Engineer: Which surface of the target, a liver-type fatty acid-binding protein from Cerambycidae, does this nanobody cover?

Target: MVQIGGRFQLIRNERFWEHLAALGIPEERAKVVDATKPILEVRIEGKDVTISTILDDSTVSSNFILNEEVDEKIVLNILLKSTITFNENQLKITSRGPNGETGTRIYDFTDTGIIMTLVAEDPNVPTAKRYYQRI

Starting nanobody: QVQLQESGGGLVQAGGSLRLSCAASGSDVIFDVMGWYRQAPGKLRELVAAITSGGTTNYADSVKGRFTISRDNAKNTVYLQMNSLKAEDTAVYYCNAILAAYPVKLQYWGQGTQVTVSS

Co-folded model of the target and the binder:
């Protein structure tokens, strides 16, 4: 049985800076973000799911309720409408922006960690993968 | 709520100049890309110019050398200086702002401002 939840160290990315650049982030900035090695923390308590990204001294957390749409705060006054679902060993977040923009984050839990997949609405944006190892 | 408000459009003689401005309100975020699109009657909306938060610019071939895009990140405002205007530049000009909340690409559009170039 794969343990769901815990703390995970980012080890490597696939097409992550390319994904960011295709969304409009300047290439130099996209490469800086690609080089960071955050810790991902996933906590599941009943229907409540908290996903936190920890980098240096900063933590950014999003709180979800399984199978319910919630407001996910991105920055001041900008929210996504996000729904998290859980099937077998996968958490999947589907998100919608205020003007109908969409995107999907998929967290596949494995024996050793998480494979995170980032899928944008525009098929011309490369799908990215981020590989985390359990710690 | 993020809102984009254009200003500076109007009627101008061919060969003249206009300066468009677009201010974003509702957030202090620095958008990853801001830019201008235009749409003439019976035509598809087309990119005119875009500028990244770091200052890198991109122009449509039809406006290179005549139009200059700039931005003021502190004022959350983008500008389009339009020189040597031609009748073909007549269109509604729309402000656009992009924030990459990956994997979601958030886009915001202004209401548009009419630019009319008379001969």
């Amino acid at each position: 049985m794969v343990q769901i939840g815990g703390r995970f160290q980012l080890i490597r990315n696939e097409r992550f800076w390319e994904h960011l650049a295709a969304l409009g982030i300047p290439e130099e900035r996209a490469k800086v973000v690609d080089a960071t090695k955050p810790i991902l923390e996933v906590r599941i308590e009943g229907k409540d799911v908290t996903i936190s990204t920890i980098l240096d001294d900063s933590t950014v957390s999003s709180n979800f309720i399984l199978n319910e749409e919630v407001d996910e705060k991105i920055v001041l006054n900008i929210l996504l409408k996000s729904t998290i679902t859980f099937n077998e060993n996968q958490l999947k977040i589907t998100s919608r922006g205020p003007n109908g923009e969409t995107g999907t984050r998929i967290y596949d839990f494995t024996d050793t960690g998480i494979i995170m997949t980032l899928v944008a609405e525009d098929p011309n944006v490369p799908t990215a993968k981020r590989y985390y190892q359990r710690i | 709520q993020v809102q984009l408000q254009e200003s500076g459009g109007g009627l101008v003689q061919a060969g003249g100049s206009l300066r468009l401005s677009c201010a974003a309100s509702g957030s202090d975020v620095i958008f990853d890309v801001m830019g201008w699109y235009r749409q003439a009657p019976g035509k598809l909306r087309e990119l005119v110019a875009a500028i990244t938060s770091g200052g890198t610019t991109n122009y449509a071939d039809s406006v290179k050398g005549r139009f200059t895009i700039s931005r003021d990140n502190a004022k959350n405002t983008v500008y389009l200086q339009m020189n040597s205007l031609k009748a073909e530049d007549t269109a509604v000009y729309y402000c656009n702002a992009i924030l990459a909340a990956y994997p979601v690409k958030l886009q915001y559009w202004g209401q548009g401002t009419q630019v009319t170039v008379s001969s």

Analyst: It covers a helix and loop from target F16 to P26, a hydrophobic stretch from I74 to L80, and strands and loops around E101 and L118. The binder reaches them mainly through CDR3 and CDR1. Numbering is sequential along each chain. Every structure and effect on binding here is computed, not measured.

Engineer: Would D28V with K105N make the binder better?

Analyst: Probably not; it looks far worse. In the parent sequence, our best so far, D28 in CDR1 grazes target L76 and K105 in CDR3 rests against target L23. The variant cannot be placed reliably, so contacts cannot explain the loss.

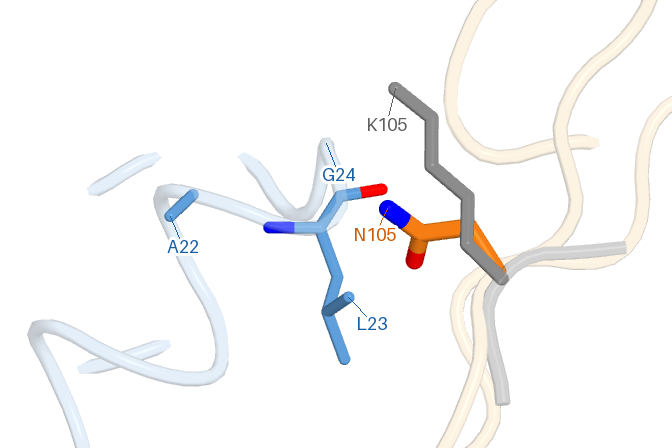
K105N, overlaid on the parent pose, with the old side chain gray, the new one orange and target A22, L23 and G24 blue. Each close-up shows one of several predicted models, with close polar atoms joined by dashes; a bond that most other predictions lack is treated as absent in the text.

Engineer: Does S27L with D32N make it stick better?

Analyst: No, predicted binding is worse. In CDR1, leucine still meets target I78 but loses serine's hydrogen bond to the target L76 backbone, while residue 32 shifts from target I25 to G24. Binder G26 also loses its bond to target N77. These losses may outweigh a new salt bridge from binder K105 to target D122.

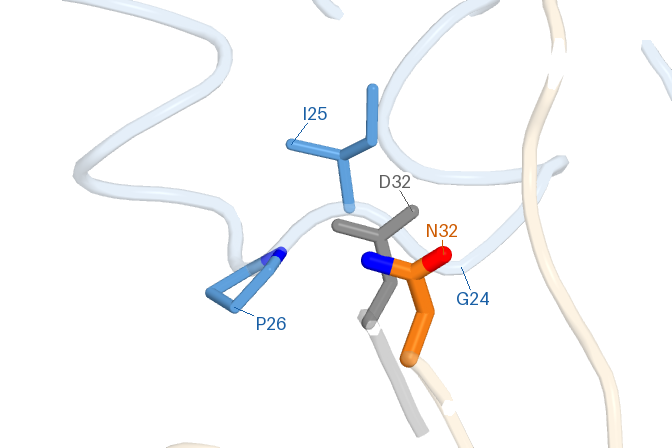
D32N beside target G24, I25 and P26.

Engineer: D32S with S53N: gain, loss, or wash?

Analyst: A large predicted loss. Residue 32 leaves target I25, and residue 53 in CDR2 loses its faint contact with target P26. Both CDR1 hydrogen bonds disappear again, suggesting a loosened loop.

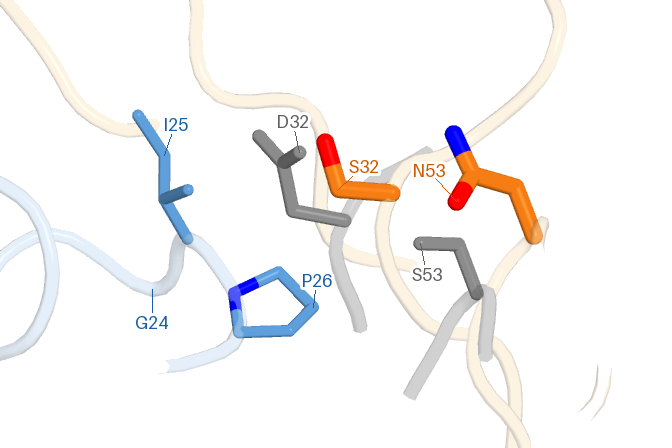
D32S and S53N with target G24, I25 and P26.

Engineer: Rank V104L against the parent sequence: which binds more strongly?

Analyst: The variant is predicted to, and becomes the parent sequence. This CDR3 residue keeps target L80, E101, T102 and G103 and adds S95 and R96. Leucine's extra carbon probably fills the space against these strands better.

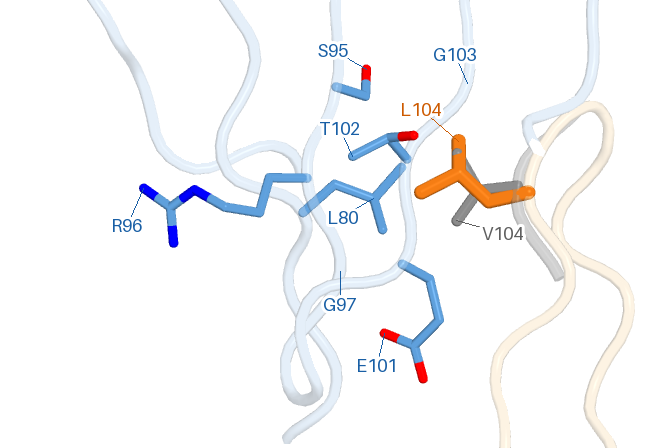
V104L among target L80, S95, R96 and E101 to G103.

Engineer: Does D32Y with T52W make it stickier?

Analyst: No, it is predicted to be far less sticky. Binder D32 skims target G24 to P26, and T52 in CDR2 leans on that proline. No dependable pose emerges afterward; two large rings may crowd this loop.

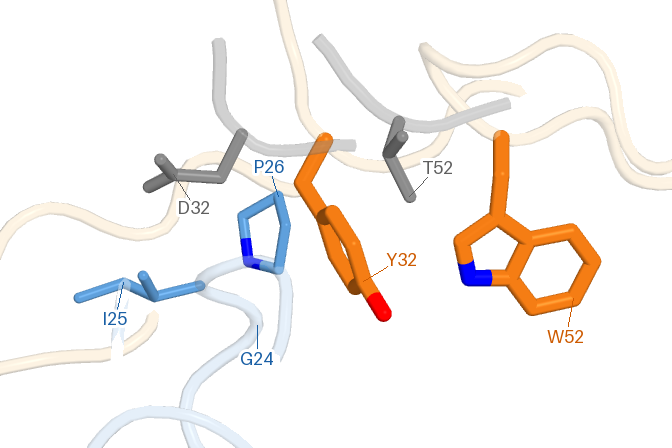
D32Y and T52W with target G24, I25 and P26.

Engineer: Sort L99I with P103R: stronger, weaker, or no change?

Analyst: Much weaker in the prediction, with no reliable pose. In CDR3, L99 only brushes target I78, but P103 nestles against target G103, T104, R105, L118 and V119. A long, positive arginine may fit poorly there, though this step does not isolate it.

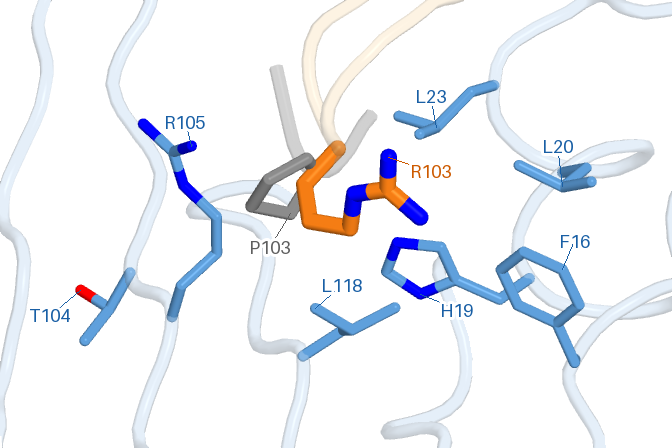
P103R with target F16, H19, L20, L23, T104, R105 and L118.

Engineer: Would S27I with V33S improve it?

Analyst: Probably not; it looks unchanged, so the parent sequence stays. Isoleucine trades the bond to target L76 for packing against V75 and I78, while S33 eases off target G24. Binder D28 now bonds to the target L76 backbone, which may compensate.

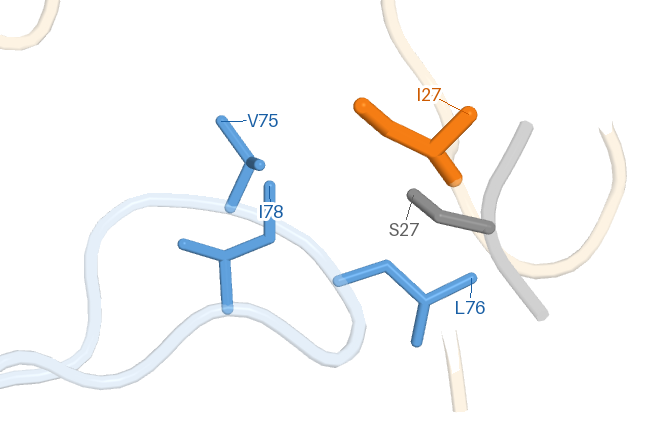
S27I beside target V75, L76 and I78.

Engineer: In your view, does D32L with V33K help it stick?

Analyst: No, computed binding worsens. L32 settles against target G24 and I25, but K33 loses valine's contact with G24, and binder T52 leaves target P26. Lysine may be too long and polar to replace valine here.

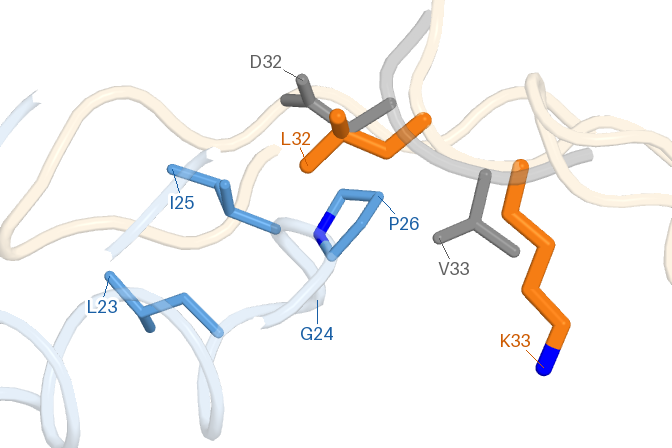
D32L and V33K with target L23 to P26.

Engineer: Quick check on A101I with Q107I: gain, loss, or wash?

Analyst: A predicted gain, and both CDR3 swaps are kept. I101 packs against target I74, which alanine hardly reaches. Residue 107 bonds to target N99 and E101 through its backbone, so those bonds survive. Better hydrophobic packing is a plausible cause, but neither swap is tested alone.

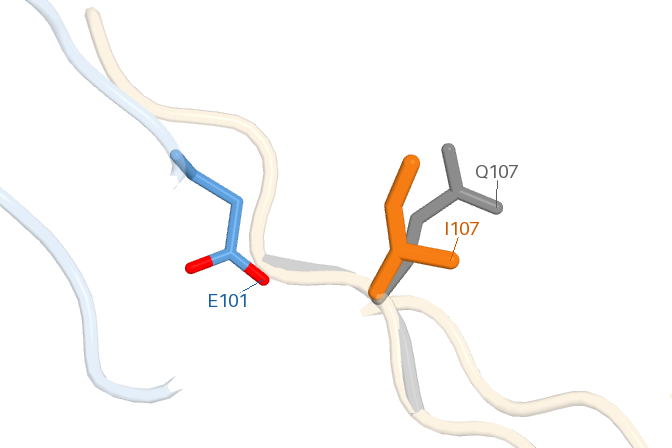
Q107I beside target E101.

Engineer: Which binds more strongly, P103M with L106Y or the parent sequence?

Analyst: The parent sequence, by a wide predicted margin. Its P103 sits against the target strands, and its L106 against target P98 and E101. The variant has no trustworthy pose. Added bulk or the loss of proline's rigidity might disrupt CDR3.

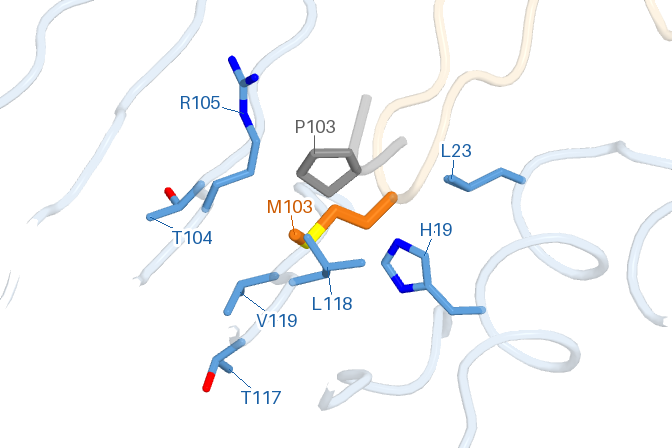
P103M, overlaid on the parent pose, with target H19, L23, T104, R105 and T117 to V119.

Engineer: Is it stickier with L99Y and L104F?

Analyst: No, far less sticky, as modelled. Y99 reaches target V75 where leucine grazes I78. F104 keeps target L80, S95, T102 and G103 but loses R96 and E101. That site may suit leucine's size and flexibility better than a rigid ring, though Y99 could also contribute.

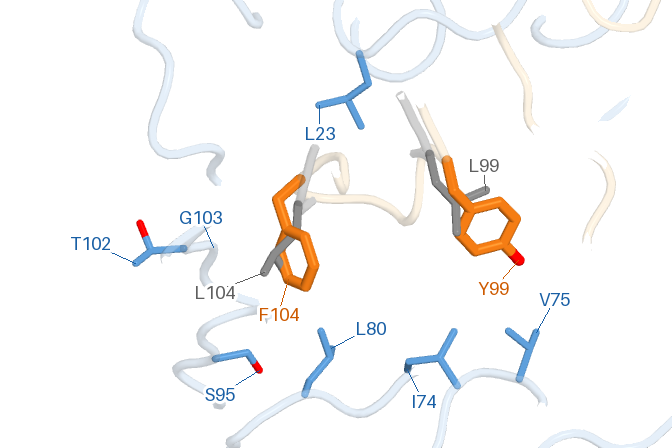
L104F and L99Y with target V75, L80, S95, T102 and G103.

Engineer: Which bin for L99T: stronger, weaker, or no change?

Analyst: Weaker, by prediction. Both side chains only brush target I78, so the contacts do not explain it.

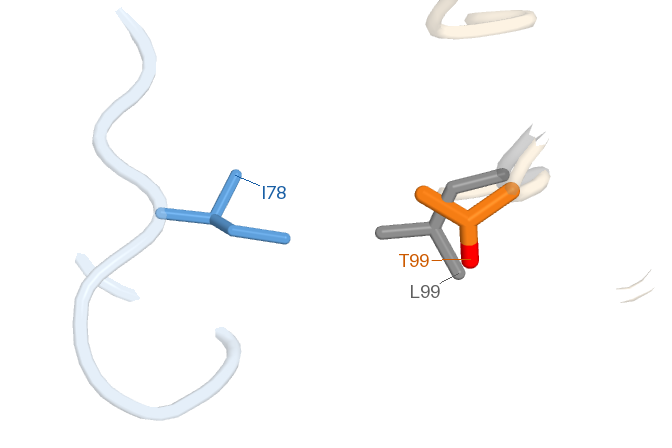
L99T beside target I78.

Engineer: Would A100G with Y108W make the binder better?

Analyst: Probably, yes, and both join the parent sequence. At the end of CDR3, tryptophan lies against target I78, which tyrosine only skims. Glycine eases off target L23 and I25, and binder D32 gains target P26. The broader ring may cover more hydrophobic surface while glycine lets the loop settle, but their shares are unknown.

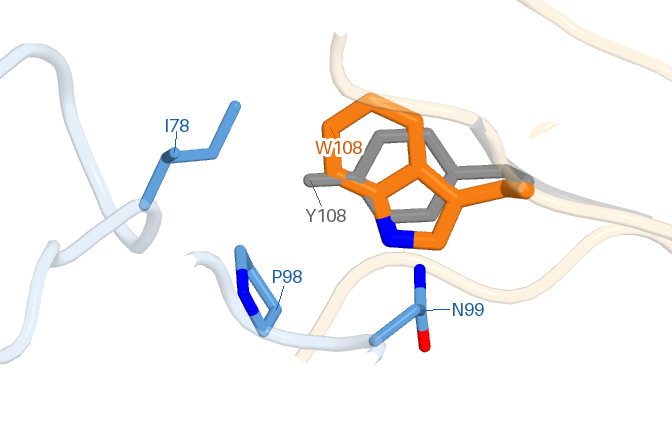
Y108W with target I78, P98 and N99.

Engineer: Does G26T with D32Y improve its hold?

Analyst: No, predicted binding is far worse. Y32 keeps aspartate's contacts with target I25 and P26, but T26 loses the backbone bond to target N77, and binder S27 loses its bond to target L76. Glycine may allow a CDR1 shape that threonine resists.

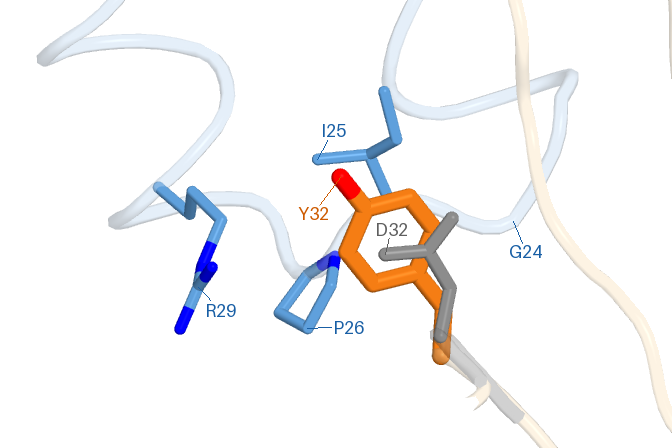
D32Y with target G24, I25, P26 and R29.

Engineer: And L106G: gain, loss, or wash?

Analyst: A large predicted loss. Binder L106 spans target L80, P98 and E101, and without its side chain no reliable pose remains. That packing probably helps anchor CDR3.

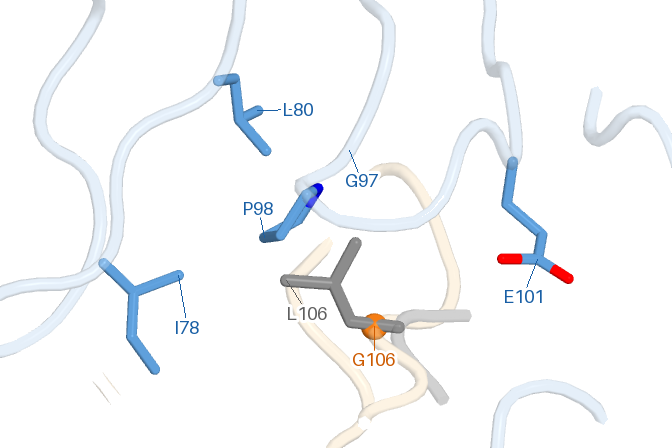
L106G with target I78, L80, G97, P98 and E101.

Engineer: How does G100T rank against the parent sequence?

Analyst: The parent sequence is expected to bind more strongly. Threonine adds packing against target L23 and I25 and a hydrogen bond to the L23 backbone. However, binder D32 loses target I25 and P26, and binder G26 loses its bond to target N77. The local gain seems to displace CDR1.

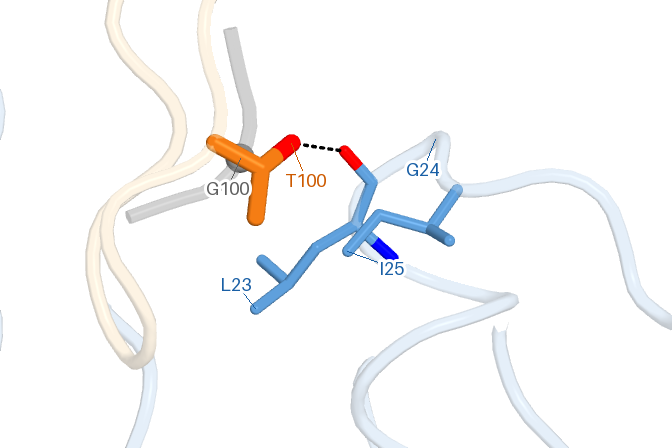
G100T beside target L23, G24 and I25.

Engineer: Does G100D with W108E make it stickier?

Analyst: No, it is predicted to be far less sticky, and it sits differently. D100 merely grazes target R29 instead of L23 and I25, and E108 loses target I78 without finding a steady partner. Negative charges probably suit these hydrophobic patches poorly.

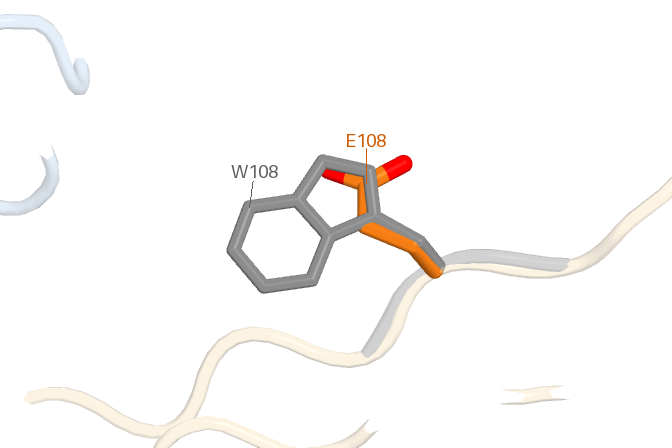
W108E, with the old binder overlaid on the new pose and no target residue close enough to draw.

Engineer: Which design is best overall?

Analyst: The one carrying A100G, A101I, V104L, Q107I and Y108W. It has a confidently modelled interface and is predicted to bind far better than the start.

Final sequence: QVQLQESGGGLVQAGGSLRLSCAASGSDVIFDVMGWYRQAPGKLRELVAAITSGGTTNYADSVKGRFTISRDNAKNTVYLQMNSLKAEDTAVYYCNAILGIYPLKLIWWGQGTQVTVSS

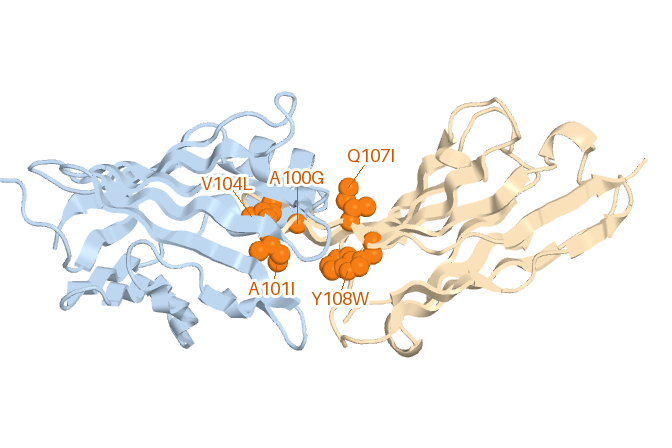
The final complex, with the target pale blue, the binder pale orange and side chains that differ from the start as orange spheres.

Engineer: What does this target want from a binder?

Analyst: The predictions favor a closely fitted, largely hydrophobic CDR3. Binder I101 and W108 cover target I74 and I78, P103 and L104 lie against the strands, and L106 spans target L80, P98 and E101. Single swaps support leucine at 99, 104 and 106, and glycine over threonine at 100. Binder residue 107 contributes backbone hydrogen bonds. Binder Y102, never varied, meets target F16, L20 and L118 and bonds to R130.

In CDR1, they favor keeping G26, D32 and the hydrogen bonds to target L76 and N77. They disfavor replacing binder P103, putting rings at 104 or 106, placing acids at 100 and 108, and adding bulk against target G24 to P26. Those warnings come from paired swaps, so the blame on any one position is uncertain.